User: My target is a pyrin domain-containing protein from Oreochromis, and my binder is an 89-residue minibinder.

Target: KMTTPKEILLETLEHLGHDDFEKFKWHLKNNGSVEGLPAIPESKLENAERTDIVDLMFHTYCINTFEVTKNLLGSINRNDLLENLNNIIPEPKAFCWQHSHYHASLRQHH

Starting binder: MEEEILERLEQDYEAMLELLERGDRRYVQYFTHFMTLLAKIAPDEEERKAAEEVYRKLADNDNKEERKELFERLYESFKRELEERIRRQ

The predicted pose of the binder on its target:
């Protein structure tokens, strides 16, 4: 039996107290965390438990879930938890050359 | 270059398997990177969505043998696709 990605996220969210968890949900609703990714509607967040949030985030963000999580943890000043996630899932360095090319193309959108 | 992408795909797969065999939860790092790469190199949106759906299914799967089997199928499928692209060059 192996630790799953959902279990890692749940463990992270369980370290948030009530106030931090409400702030975390607020940022999910307002979608300011990562450009181009959707917000989660308040109706799905209002009475959601931490397990519900894990399911919602993996459904909504899929492979981007941990990037969103890290940004949200930074937004609520829980850099201790952000660093713990970076130790488990560091940023992929191999995407730098492709990411830079994509950014240049997208910036010419307007 | 497809050659560099294929090399990275193999490195991520091998690192993922090594950590998985040791029971080290850091395998998730390479699993996430591996699936992100697969979604990026998918030839069309249908295959990209299929890769993302596999990620969703595996994010909750705690059966080691099923997870390993799916990883092997995905790896072999995309390795073959990348090798074909390289051959066409």
């Amino acid at each position: 039996k192996m630790t799953t990605p959902k279990e890692i996220l749940l463990e992270t969210l369980e370290h948030l107290g009530h106030d931090d968890f409400e702030k975390f949900k607020w940022h999910l609703k307002n979608n300011g965390s990562v450009e181009g990714l959707p917000a989660i509607p308040e109706s799905k967040l209002e009475n959601a438990e931490r397990t519900d949030i894990v399911d919602l985030m993996f459904h909504t963000y899929c492979i981007n879930t941990f990037e969103v999580t890290k940004n949200l943890l930074g937004s609520i000043n829980r850099n201790d938890l952000l660093e713990n996630l970076n130790n488990i899932i560091p940023e992929p360095k191999a995407f730098c050359w492709q990411h830079s090319h994509y950014h240049a193309s997208l910036r010419q959108h307007h | 270059m497809e050659e560099e992408i294929l090399e990275r795909l193999e490195q991520d797969y091998e690192a993922m398997l090594e950590l998985l065999e040791r029971g080290d939860r850091r395998y998730v790092q390479y699993f996430t990177h591996f699936m992100t790469l697969l979604a990026k190199i998918a030839p069309d949106e249908e295959e990209r969505k299929a890769a993302e759906e596999v990620y969703r299914k595996l994010a909750d799967n705690d059966n080691k043998e099923e997870r390993k089997e799916l990883f092997e199928r995905l790896y072999e499928s995309f390795k073959r696709e990348l090798e074909e692209r390289i051959r066409r060059q």

What is the site like?

Reply: It combines nonpolar side chains, including target P5, I8, F58, I63 and I89, with charged K6 and E11 and the loops around M2 and F95. The binder meets it mainly through helices 2 and 3. All structures and binding effects here are computed, not measured.

User: Would I regret ordering R to H at binder position 25?

Reply: Probably; predicted binding gets worse. In helix 2, R25 lies against target T3 and I88 and forms a salt bridge with E11. The variant has no reliable pose, perhaps because histidine lacks the reach or steady positive charge.

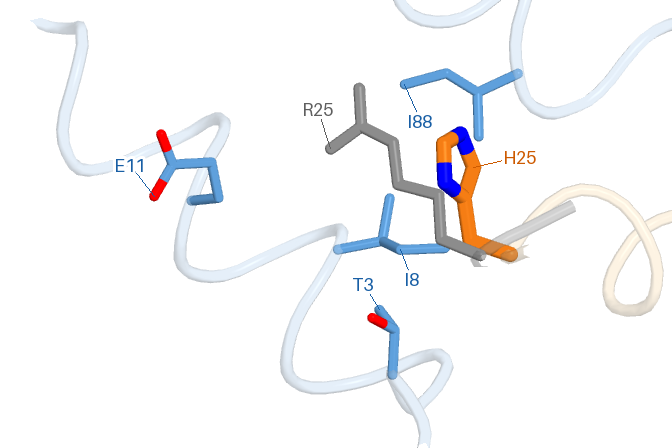
R to H at position 25, with the old side chain gray, the new one orange, and target T3, I8, E11 and I88 blue. In every panel, a dashed line is a polar contact in that particular model; the discussion ignores those that don't recur across predictions.

User: Does R to L at position 26 raise, lower or preserve binding?

Reply: It lowers predicted binding. R26, in helix 2, only grazes target N87 and I88, so its contacts don't explain why the pose becomes uncertain.

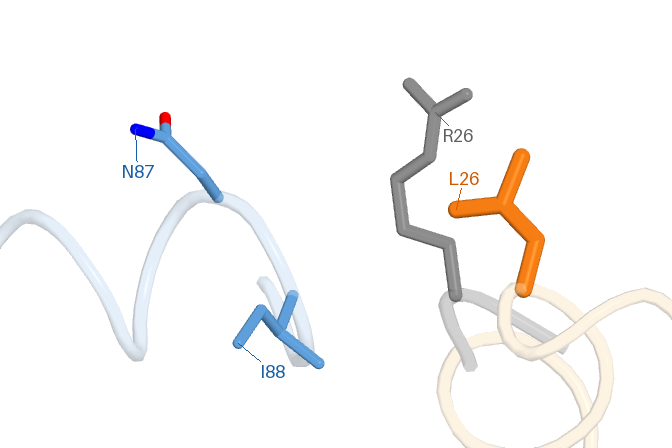
R to L at position 26, with target N87 and I88.

User: Does binding drop after L to R at position 20, L to R at 37 and D to A at 60?

Reply: Yes, it is predicted to drop, with no dependable pose. Binder L20 and L37 originally touch target M2 and F95 respectively, while D60 pairs with target K6. Charging nonpolar contacts or removing the salt bridge could each hurt.

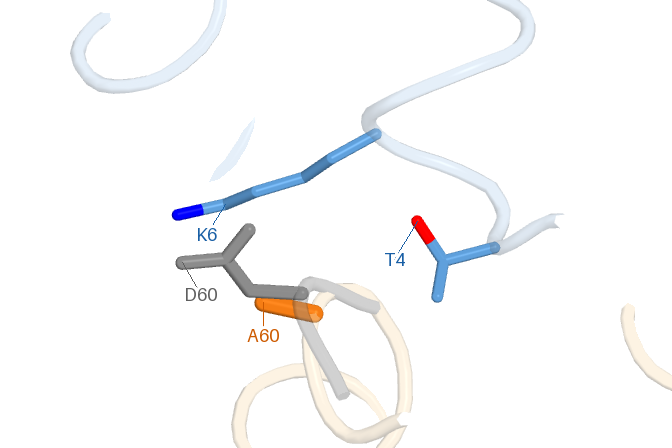
D to A at position 60, with target T4 and K6.

User: Do R to N at position 25 and D to W at 60 make a better or worse binder?

Reply: A worse one, as modelled. Both swaps remove charges that pair with the target, at E11 and K6. No convincing pose emerges, and their effects can't be separated.

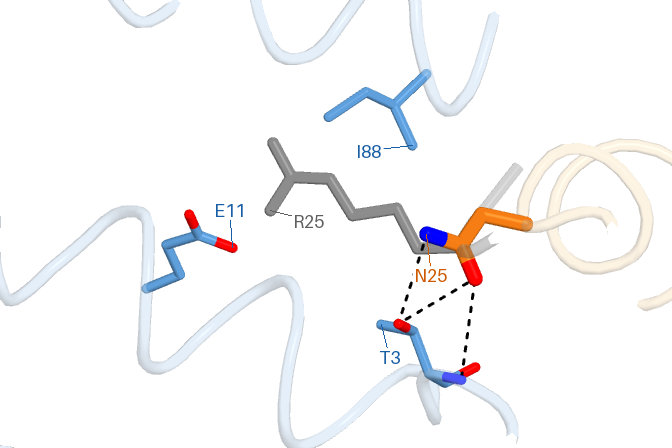
R to N at position 25, with target T3, E11 and I88.

User: Is Q to L at position 29 a swap I'd regret?

Reply: Probably; expected binding weakens. Q29 in helix 2 rests on target P90, and with leucine the binder can't be placed reliably. Its branched shape may fit poorly there.

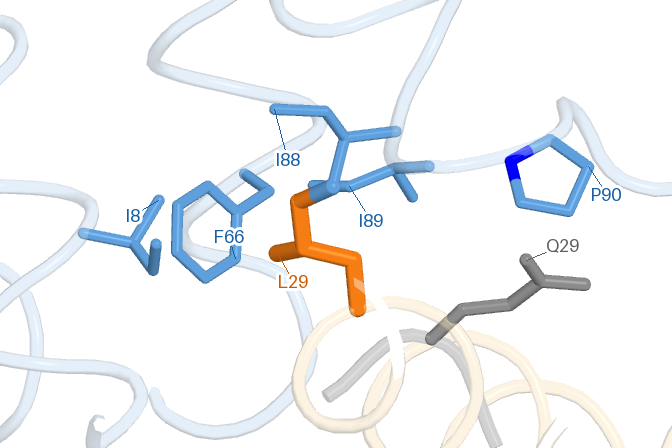
Q to L at position 29, with target I8, F66, I88, I89 and P90.

User: Which way does A to V at position 59 move binding?

Reply: It raises predicted binding, making this the current lead. In helix 3, V59 keeps the backbone hydrogen bonds to target T4 and K6 and contacts with P5 and F58, and adds packing against K6. Valine probably fills the space better. Binder I5 also gains contact with target Y102.

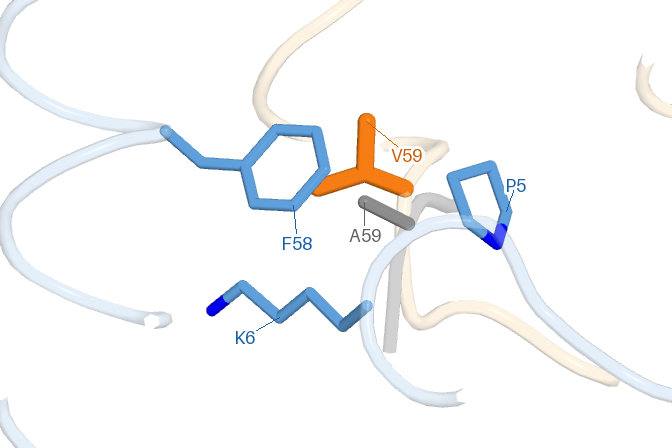
A to V at position 59, with target P5, K6 and F58.

User: Does binding fall with E to Q at position 4 and I to A at 41?

Reply: Yes, computed binding falls. In the current lead, E4 touches target F95 and I41 touches target Y102. Both contacts disappear, the pose shifts, and packing on target W97 is lost too.

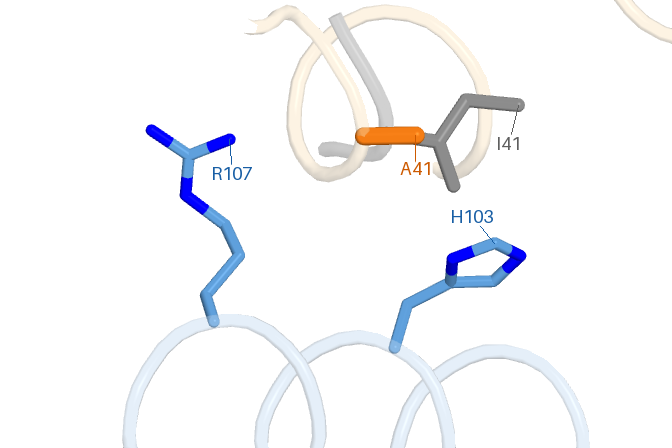
I to A at position 41, with target H103 and R107 and the old binder overlaid on the new pose.

User: Better or worse with E to Q at position 2, I to L at 5 and I to A at 41?

Reply: Predicted to be worse. The binder shifts, position 5 in helix 1 trades target W97 and Y102 for F95, and Q2 and A41 make no lasting contact. Alanine at 41 is shared with the previous variant, which makes it a suspect, though unproven.

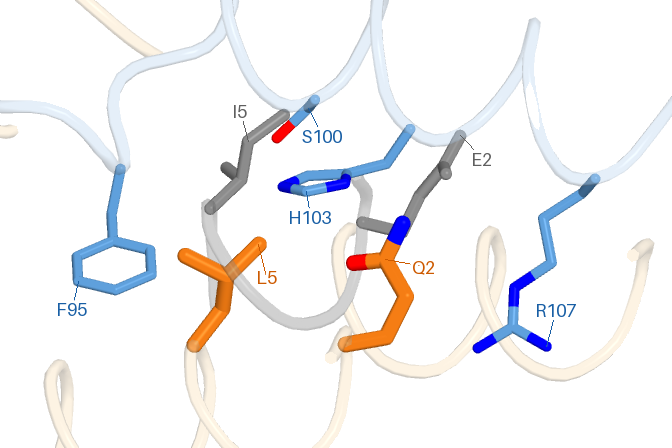
I to L at position 5 and E to Q at 2, with target F95, S100, H103 and R107 and the old binder overlaid on the new pose.

User: Would I regret L to V at position 37 with R to K at 67?

Reply: Probably; modelled binding declines. Binder L37 reaches target W97, but the shorter valine doesn't, and the pose moves. Position 67 only brushes the target either way, so 37 seems the likelier cause.

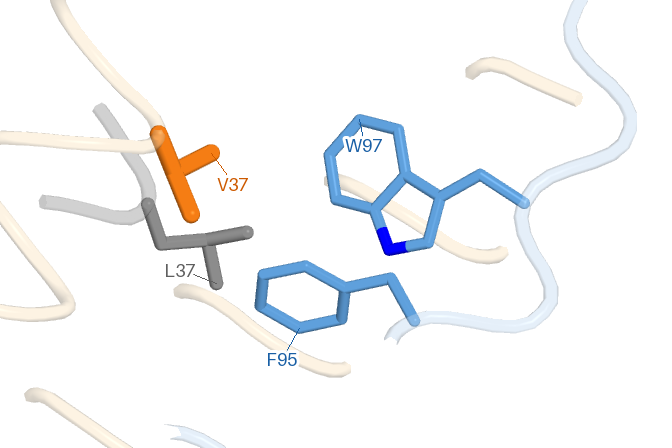
L to V at position 37, with target F95 and W97.

User: What does M to F at position 1 do to binding?

Reply: It lowers predicted binding sharply. Binder M1 lies against target C96, and the variant has no trustworthy pose. A rigid ring may not fit where flexible methionine does.

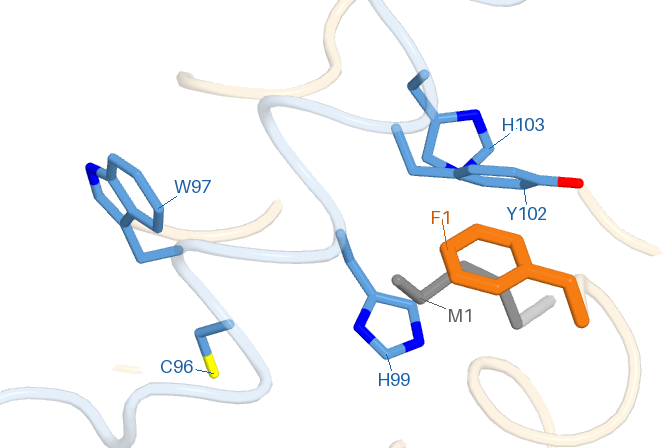
M to F at position 1, with target C96, W97, H99, Y102 and H103.

User: Does binding go down after T to I at position 32?

Reply: No, it is predicted to go up, and this becomes the current lead. In helix 2, I32 keeps threonine's contact with target I89 and adds F66. Replacing a hydroxyl with hydrocarbon plausibly suits this nonpolar patch.

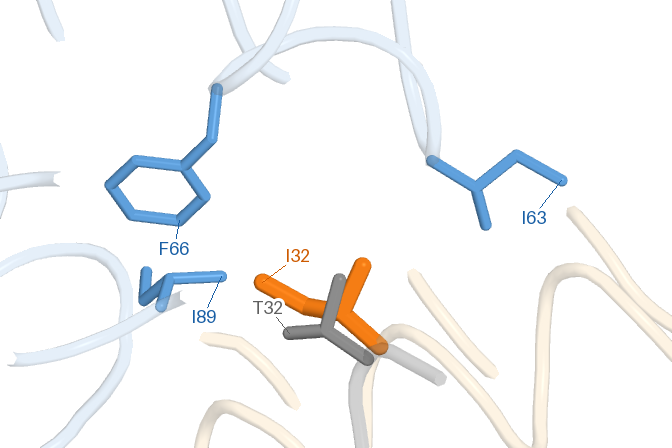
T to I at position 32, with target I63, F66 and I89.

User: Is the binder better or worse with R to L at position 8, Y to K at 27 and D to L at 60?

Reply: Far worse in the prediction, with no reliable pose. The swaps remove side chains that hydrogen-bond to the target backbone, R8 at target K93 and Y27 at target T3, along with the salt bridge to target K6. Any of these could matter.

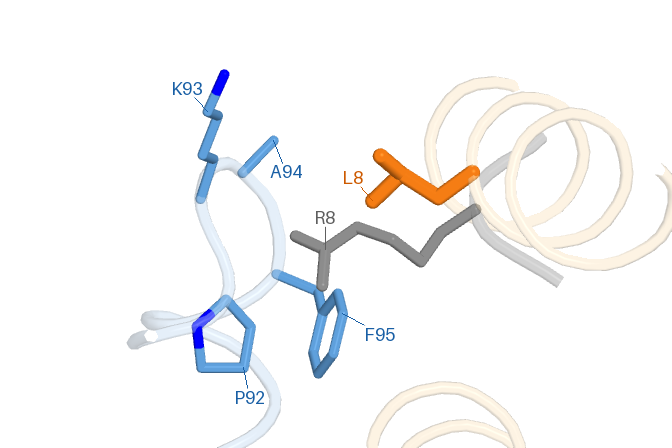
R to L at position 8, with target P92, K93, A94 and F95.

User: Would I regret ordering Q to G at position 29 with E to L at 52?

Reply: No, predicted binding improves greatly, and both join the current lead. In helix 3, L52 touches target C62 and I63, where glutamate meets only C62. Binder G29 gives up target P90 and just skims I88 and I89. Better nonpolar packing or less crowding may outweigh binder R56 losing its hydrogen bond to target H59, but neither swap is tested alone.

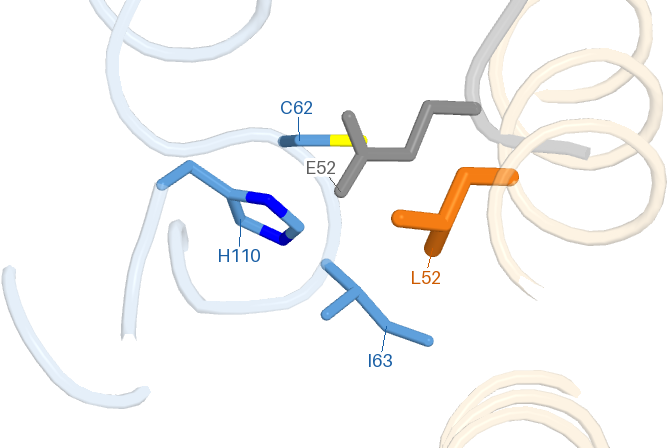
E to L at position 52, with target C62, I63 and H110.

User: Does R to K at position 25 raise, lower or preserve binding?

Reply: It roughly preserves computed binding, so the current lead keeps arginine. Lysine still lies against target T3 and I88 but loses the E11 salt bridge, and binder D62 loses its packing against target K1. Given the histidine and asparagine variants, a long positive side chain may matter more than that particular bridge.

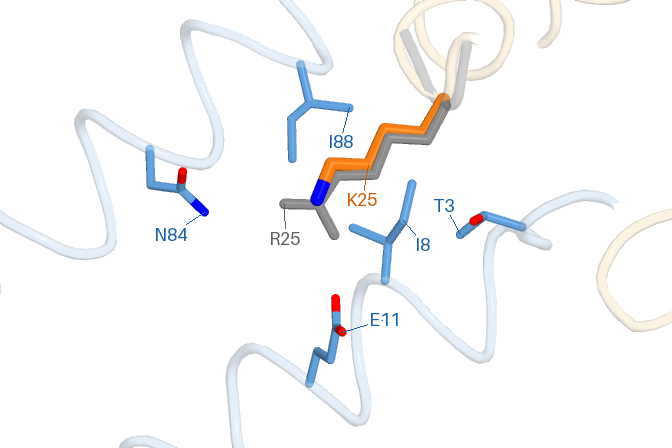
R to K at position 25, with target T3, I8, E11, N84 and I88.

User: Does binding drop with F to M at position 31, D to G at 62 and R to L at 67?

Reply: No, it is expected to rise, and all three enter the current lead. Binder M31 and L67 keep their respective contacts with target P5 and M2. Loop position 62 exchanges a salt bridge with target K1 for a backbone hydrogen bond with M2, perhaps helped by glycine's flexibility. The binder's first residues also gain contacts with target A94 and F95. No single swap can take the credit.

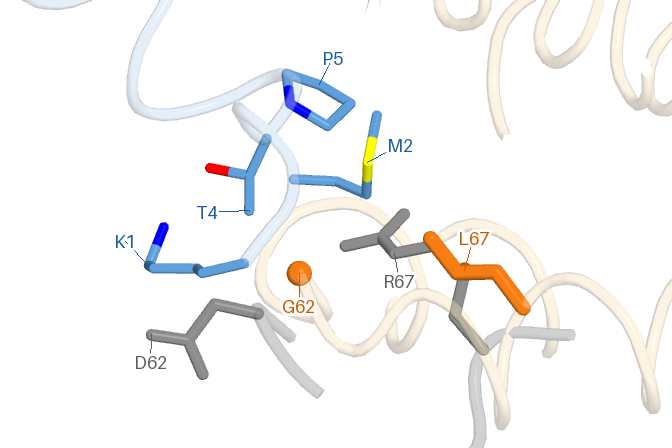
D to G at position 62 and R to L at 67, with target K1, M2, T4 and P5.

User: Better or worse with G to H at position 23, K to M at 49 and D to E at 60?

Reply: Neither; predicted binding is comparable, and the current lead stands. Binder E60 retains the salt bridge to target K6, H23 makes fuller contact with target M2, and position 49 still has no steady partner. Binder A39 loses target L106.

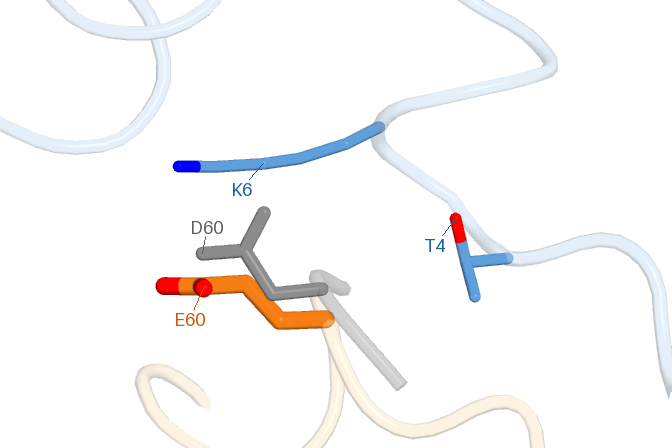
D to E at position 60, with target T4 and K6.

User: Would I regret R to D at position 8 with G to L at 62?

Reply: Probably; modelled binding gets much worse. Aspartate loses arginine's hydrogen bonds to the backbone of target K93 and A94, and leucine loses glycine's to target M2. The pose shifts and packing around target F95 largely disappears. Either swap could be responsible.

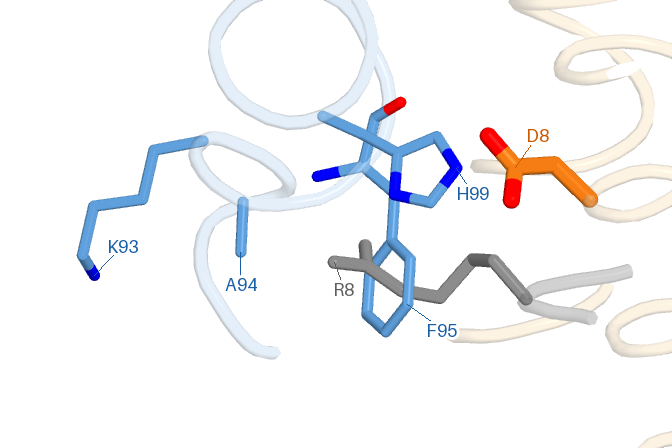
R to D at position 8, with target K93, A94, F95 and H99.

User: How do D to N at position 24 and A to G at 39 affect binding?

Reply: They leave predicted binding about level, so neither is kept. Position 24 only brushes target M2 either way, while G39 loses target L106. Some contacts with target F95 and Y102 also go, possibly offset by a new hydrogen bond from binder R26 to the backbone of target N87.

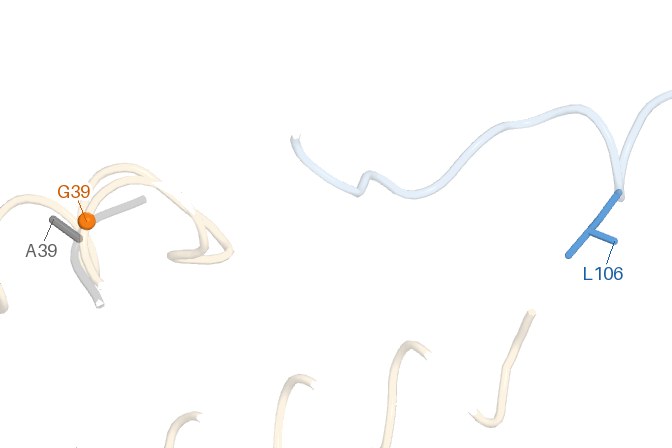
A to G at position 39, with target L106.

User: Which design comes out best, and what does this target want?

Reply: The best carries Q to G at position 29, F to M at 31, T to I at 32, E to L at 52, A to V at 59, D to G at 62 and R to L at 67. It is predicted to bind far better than the start, with a confidently modelled interface.

Final binder: MEEEILERLEQDYEAMLELLERGDRRYVGYMIHFMTLLAKIAPDEEERKAALEVYRKLVDNGNKEELKELFERLYESFKRELEERIRRQ

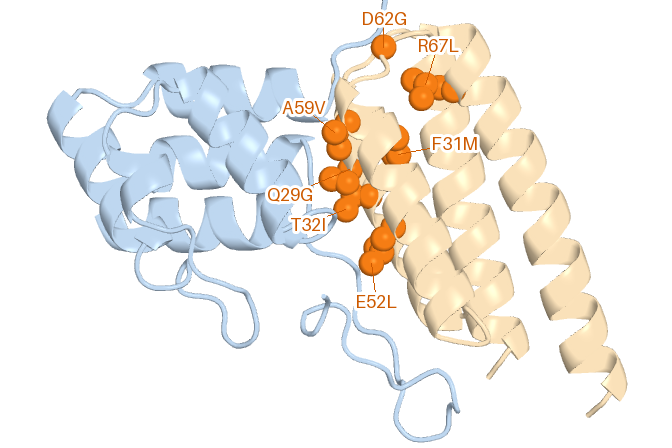
The final complex, with the target pale blue, the binder pale orange, and side chains that differ from the start as orange spheres.

The predictions favor aliphatic side chains on the target's nonpolar helical surface. The clearest evidence is for binder V59 against target P5 and F58, and binder I32 against target F66 and I89. Binder L52, against target C62 and I63, is favored together with G29. So is the group M31, G62 and L67, which meets target P5 and M2.

Around that core, they favor a long positive residue at binder position 25, arginine over leucine at 26, and methionine over phenylalanine at 1. Combined swaps suggest, less firmly, keeping an acid at 60 for target K6, R8 and Y27 for bonds to the target backbone, and I5, L37 and I41 for the target's aromatic F95, W97 and Y102.

They argue against shortening 37 or 41 and against adding hydrophobic bulk indiscriminately: leucine at 29 fares worse, as do the variants carrying it at 8, 60 or 62.